The target is a DNA-binding transcriptional regulator of the ArsR family, from Rhizobiaceae.

Target sequence: MQALLVDPHAVIQASNLLAVMANQKRLHILDVLRQHETSVGSLAIQVGLSPSALSQHLGKLRGARLVTTRREAQTIFYFCKSPRVRFLLKALYEIYGIEDFPQESSLLEAETVQMDLVALATTRE

Starting binder sequence: GEDEIWAYLMTEEGYRLFIKAFREAEEEINSSSSSSSDDDDDDDDSGSIFANNKNMSRILKAAFDKFLEAAAEIAAAAG

Predicted complex (target, then binder):
């Protein structure tokens, strides 16, 4: 475990990534986006931000590669599949005694072995 | 690399260190208790589980720093 944990360069990189997440509004955004993909308009409403403030936060999250976009028609959806984000949020839920940590939607789960089920593209919605 | 730090955080040992570091940072920051620098942009975050602590970002950053220091001390003392 070991020598890597004393490497100053790695420490700085990890701290910089944490600093991007360590913002009350960005944590809220990430908590929404890790549960399900969300359009920009819906996200602004859910987190109570103006469009311009949300855009600035999303820019920082994209730059740190903590969120991803998907375009459907003329709508852009954001989502977060980062295990680092998920783990940090889970820890915060435990620290504040929040008993239920919401699960990701099926679109964001590692749907892996079951997805091989062919069952088909359409039925597992 | 950085990935190993995050992987360690996800172990039981790293997780426990982080929880401890967070509680220590929270106690330190809340005991000095004036939010002398507030980085909120323009809206209250009242609908969030994180809204119950206005110092959340300061505490989280300090907690991560404490976690890294503790992990480095354990690594240095591992022998």

All structures and effects described here are computed predictions, not measurements, and may not reflect real binding.

## Mutant 1: G47E

Introducing G47E into the binder leaves its predicted affinity about unchanged. This loop position only grazes the target's His28, whether it holds glycine or glutamate, so the added side chain appears to find no useful partner. The starting design remains the running best.

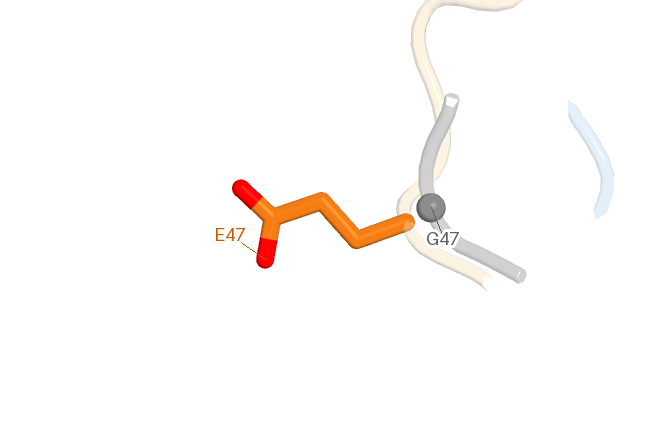
G47E, with no target residue near enough to draw; close-ups show the old side chain in gray, the new one in orange and target residues in blue. The close-ups each come from a single predicted structure, whose polar contacts are dashed; a bond that most other predictions lack is treated as absent in the text.

## Mutant 2: M56Q

Binding is modelled for M56Q, which neither helps nor hurts appreciably. Met56, in the binder's third helix, rests against target Leu27 and Tyr96. Glutamine instead hydrogen-bonds to Tyr96, while binder Asn53 loses its own bond to that residue. One hydrogen bond seems simply to replace another, and methionine stays.

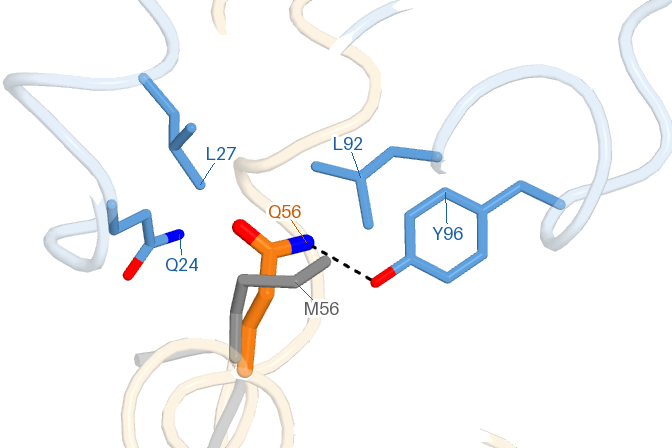
M56Q with target Gln24, Leu27, Leu92 and Tyr96.

## Mutant 3: S46P

If S46P is tested, it is expected to come out ahead of the running best. Neither residue makes a lasting target contact from this loop position, but neighboring Asp45 gains a salt bridge to target Lys25, and binder Trp6 and Phe18 now reach target Phe87. A few contacts are lost, including those of binder Phe50 with target Gln24 and His28. Proline restricts the backbone and may help by shaping the loop. S46P is carried forward.

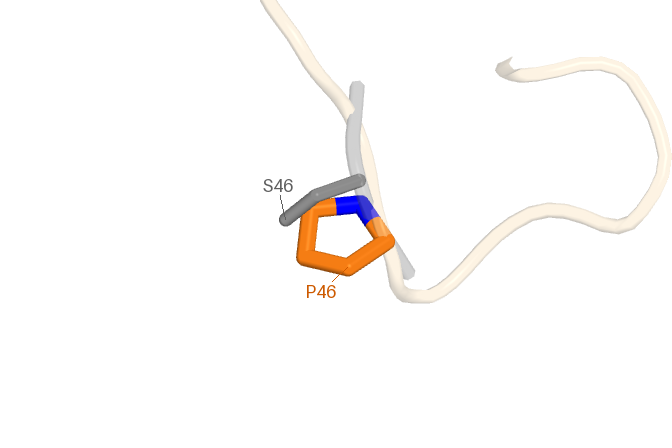
S46P, with no target residue near enough to draw.

## Mutant 4: W6Q, F18I, F64R

Predicted binding for the W6Q, F18I, F64R mutant is far weaker than for the running best. Each binder helix loses an aromatic ring, and the binder shifts on the target. Trp6 covers target Leu17, Leu18, Met21, Arg84 and Phe87, whereas glutamine reaches only Pro83. Binder Ile18 keeps target Leu88 but loses Phe87 and Ala91. Binder Arg64 hydrogen-bonds to target Ser15 but brings a charge beside Leu18. Poorer hydrophobic burial is a likely cause, though no single substitution can be blamed.

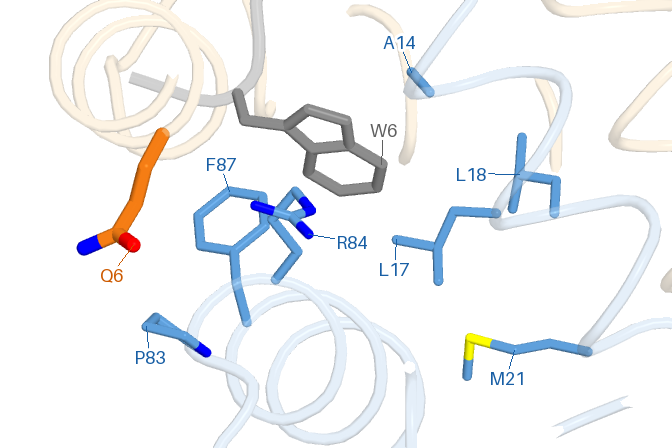
W6Q with target residues including Leu17, Leu18, Met21, Pro83 and Phe87.

## Mutant 5: E2I

Introducing E2I lowers the binder's predicted affinity. At the start of the first helix, isoleucine preserves the packing against target Gln13 and Ala14 but cannot replace glutamate's salt bridge to target Arg84. That suggests the charge is useful here, and Glu2 stays.

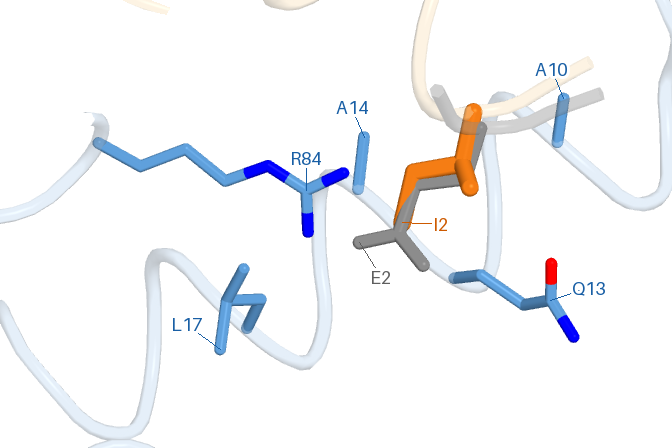
E2I with target Ala10, Gln13, Ala14, Leu17 and Arg84.

## Mutant 6: K54N

Binding is computed for K54N, and the substitution hurts it. Both side chains only brush target Gln24 from the binder's loop, so local contacts do not explain the result. The cost may be indirect: among several changes elsewhere, binder Glu2 loses its salt bridge to target Arg84.

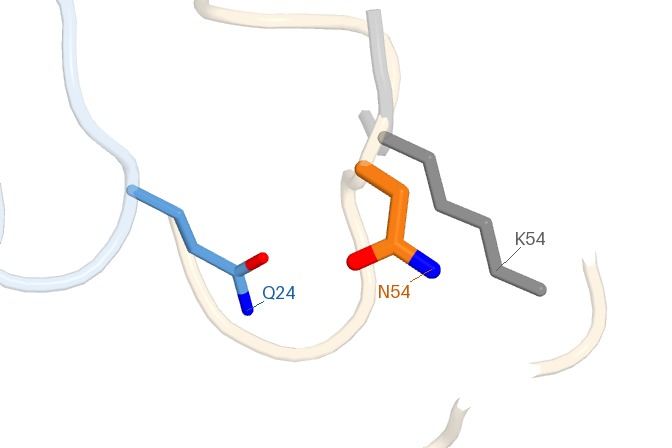
K54N with target Gln24.

## Mutant 7: R16Q

R16Q is expected to finish about level with the running best. Arg16, in the binder's second helix, forms a salt bridge with target Glu94, while glutamine has no stable partner. Either that bridge is worth little, as is common for exposed charge pairs, or new contacts from binder Phe50 offset its loss. Arg16 stays.

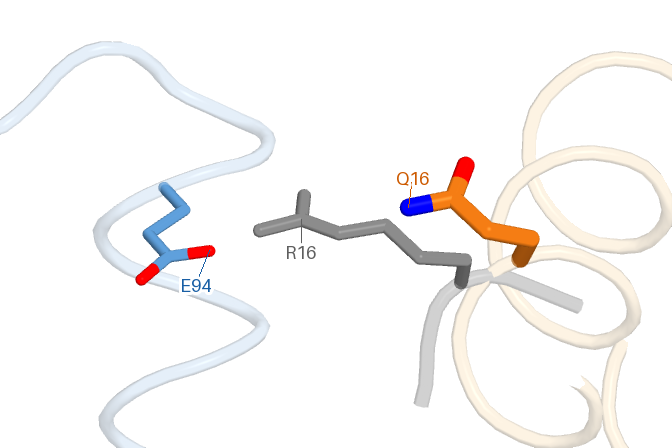
R16Q with target Glu94.

## Mutant 8: W6F, I19Y, D39S

Modelled binding strength for the W6F, I19Y, D39S mutant is lower than for the running best. Binder Phe6 keeps most of tryptophan's partners, gaining target Ala14 but losing Phe87. In the second helix, Tyr19 keeps target Ile95 but loses Ala91. Loop position 39 has no steady contact either way. Either helix substitution could be responsible, and this mutant cannot separate them.

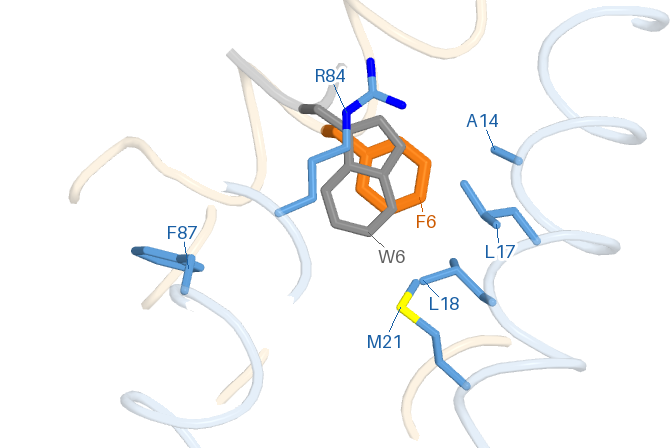
W6F with target Ala14, Leu17, Leu18, Met21, Arg84 and Phe87.

## Mutant 9: W6F

Introducing W6F alone also decreases predicted affinity. The smaller ring picks up target Ala14 but gives up Met21 and Phe87. Tryptophan's double ring probably does a better job of spanning the two target helices that carry Leu17 and Phe87, and Trp6 is retained.

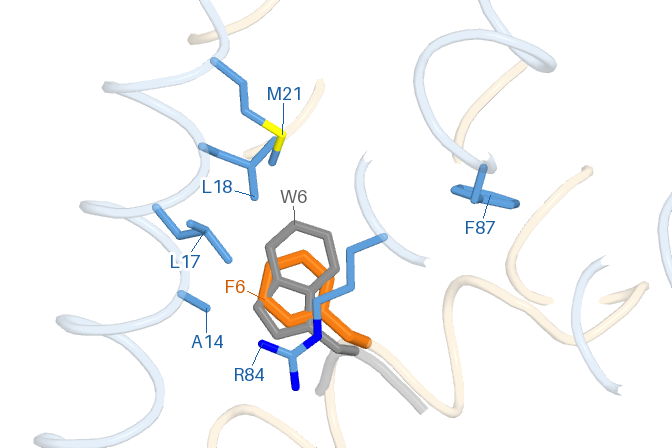
W6F among target Ala14, Leu17, Leu18, Met21, Arg84 and Phe87.

## Mutant 10: K54E

Binding is modelled for K54E, which weakens it. The faint contact with target Gln24 disappears, as does the salt bridge from binder Asp45 to target Lys25. Since neutral asparagine also does worse, the lost positive charge may be what matters, perhaps because lysine steadies this aspartate-rich loop.

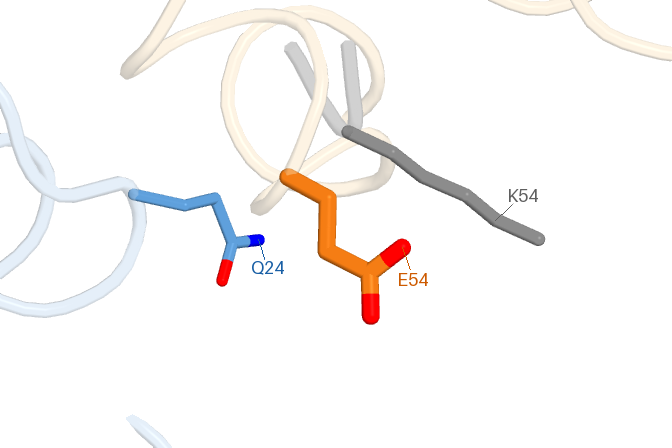
K54E with target Gln24.

## Mutant 11: Y15L

If Y15L is tested, it is predicted to fall behind the running best. Tyr15, in the binder's second helix, lies against target Phe87, Ala91 and Glu94 and hydrogen-bonds to the last. Leucine keeps only Phe87 and Ala91. It removes both the ring and the hydroxyl, so either could account for the loss.

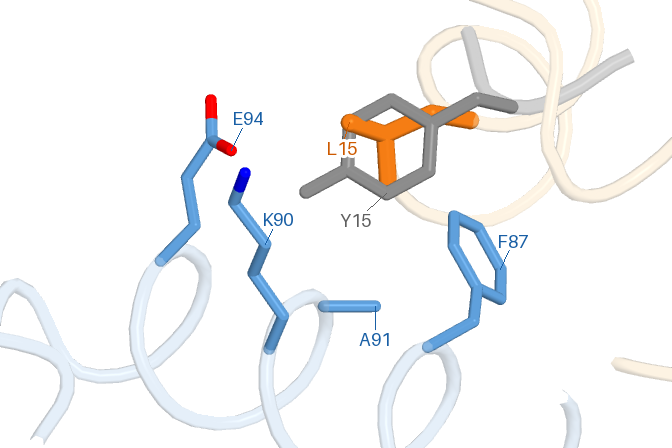
Y15L with target Phe87, Lys90, Ala91 and Glu94.

## Mutant 12: W6V, E26I, D45H

Computed binding for the W6V, E26I, D45H mutant is much weaker than for the running best. Of tryptophan's target partners, valine retains only Arg84. Binder Ile26 cannot make glutamate's hydrogen bond to target Tyr96, and binder His45 loses aspartate's salt bridge to target Lys25 and hydrogen bond to His28. Three parts of the interface suffer together, so their shares of the cost are unknown.

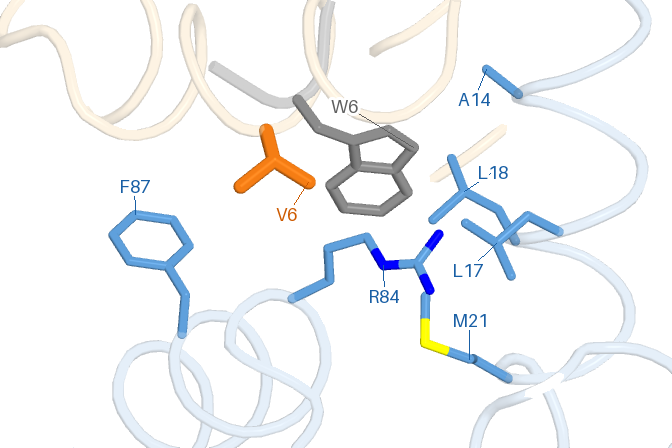
W6V with target Ala14, Leu17, Leu18, Met21, Arg84 and Phe87.

## Mutant 13: I5L, L9R, L68G

Introducing I5L, L9R and L68G sharply reduces predicted affinity. In the running best, binder Ile5 sits against target Leu4, Ala10, Val11 and Ala14, binder Leu9 against target Phe87, and binder Leu68 against target Val11. None of the replacements holds a contact, and the binder moves. These aliphatic side chains probably help seat the first and third helices, though their separate roles are untested.

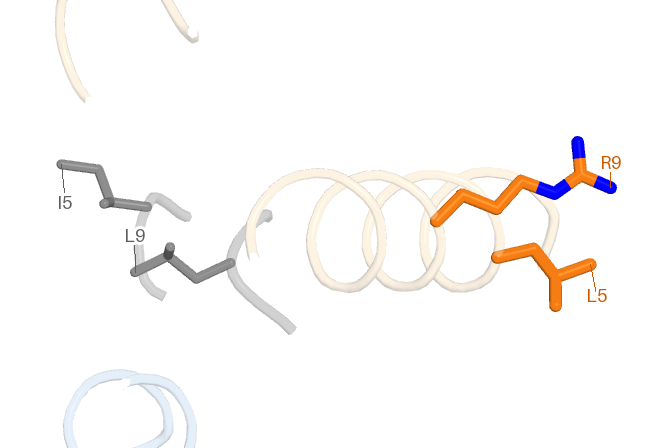
I5L and L9R, with the old binder laid onto the new pose and no target residue near enough to draw.

## Mutant 14: Y15F

Binding is modelled for Y15F, which improves it. Phenylalanine gives up the hydrogen bond to target Glu94, keeps Phe87 and Ala91, and adds Lys90, while binder Ile19 now leans on Glu94. Read alongside Y15L, this suggests that the ring is what counts and the hydroxyl is dispensable. Y15F joins S46P in the running best.

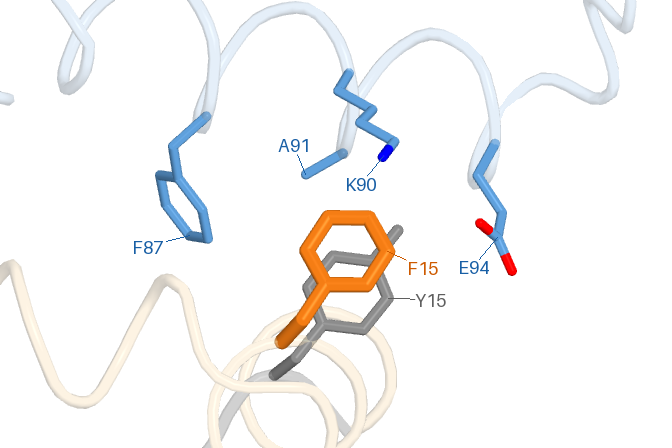
Y15F with target Phe87, Lys90, Ala91 and Glu94.

## Mutant 15: M10R, R23M, A75D

Tested together, M10R, R23M and A75D are expected to land far behind the running best. Binder Arg10 keeps target Pro83 but loses Arg84, whose like charge may repel it. Binder Met23 loses arginine's contact with target Ile95, while binder Asp75 touches target Leu5 as well as Gln2. Placing charges beside nonpolar surface is plausibly costly, but no substitution is isolated here.

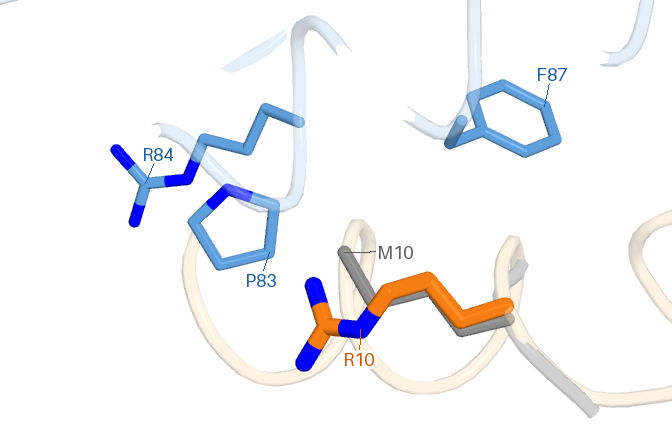
M10R with target Pro83, Arg84 and Phe87.

## Mutant 16: S57K, K61L, G79Q

Predicted binding strength for the S57K, K61L, G79Q mutant is higher than for the running best. On the binder's third helix, Lys57 settles against target Ala22, which serine hardly reached, and Leu61 meets target Ser15, where lysine had no firm contact. The terminal Gln79 makes none. Binder Leu60 also gains target Leu18, and binder Asp45 regains the salt bridge to target Lys25 that lapsed with Y15F. Fuller packing along the helix may explain the gain, but the credit belongs to the set, and all three are carried forward.

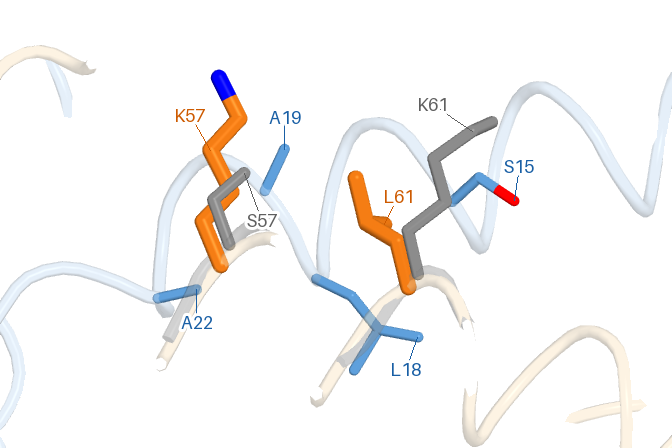
K61L and S57K with target Ser15, Leu18, Ala19 and Ala22.

## Mutant 17: I74V

Introducing I74V leaves predicted affinity essentially where it was. Neither side chain engages the target consistently from this position late in the third helix, so trimming one carbon probably changes little. Ile74 stays.

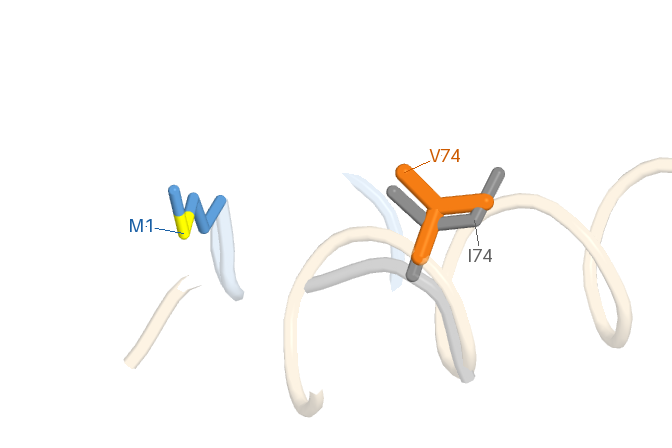
I74V with target Met1.

## Mutant 18: W6F

Binding is computed for W6F in the updated running best, and the substitution again hurts it. Phenylalanine keeps target Ala14, Leu17, Leu18 and Arg84 but loses Phe87, as in both earlier W6F mutants. The same contact lapses harmlessly with R16Q, however, so tryptophan's larger surface may matter more than any one partner.

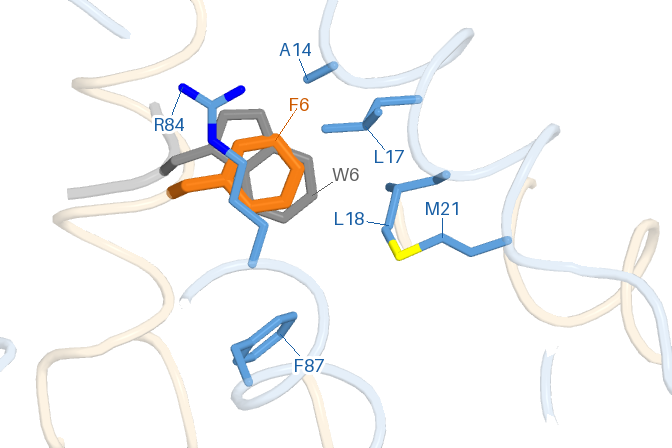
W6F beside target Ala14, Leu17, Leu18, Met21, Arg84 and Phe87.

## What the predictions favor

The best design overall carries S46P, Y15F, S57K, K61L and G79Q. It is predicted to bind far better than the starting design, and its interface is modelled with confidence.

Final binder sequence: GEDEIWAYLMTEEGFRLFIKAFREAEEEINSSSSSSSDDDDDDDDPGSIFANNKNMKRILLAAFDKFLEAAAEIAAAAQ

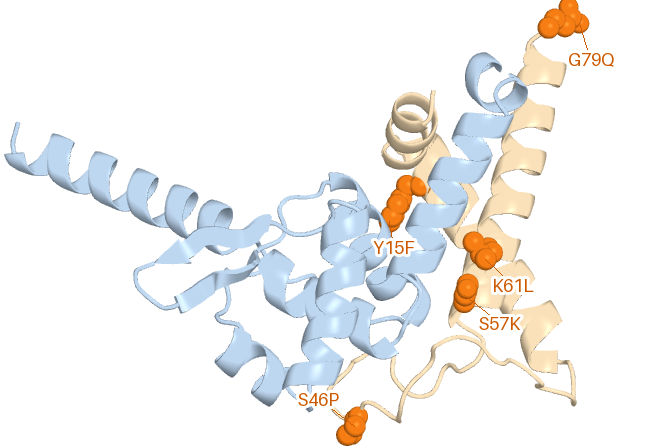
The final complex, with the target pale blue, the binder pale orange and side chains that differ from the start as orange spheres.

The predictions favor broad hydrophobic coverage of the target's helices from Ala10 to Met21 and from Pro83 to Tyr96. The clearest preferences on the binder are tryptophan at position 6 and an aromatic ring at 15, with phenylalanine ahead of tyrosine. Binder Phe18 and Phe64, with nonpolar Ile5, Leu9, Met10, Ile19 and Leu68, extend that surface, although the evidence for them comes from combined substitutions. Binder Phe22, Phe50 and Leu60 also sit in the interface but are untested.

Around this core, the predictions favor a binder with glutamate at 2 facing target Arg84, proline at 46 and lysine at 54 in the loop, and Lys57 and Leu61 as part of a set with Gln79. They disfavor shrinking Trp6, replacing the ring at 15 with leucine, removing the charge at 2 or 54, and combinations that put charged or polar side chains into the hydrophobic face.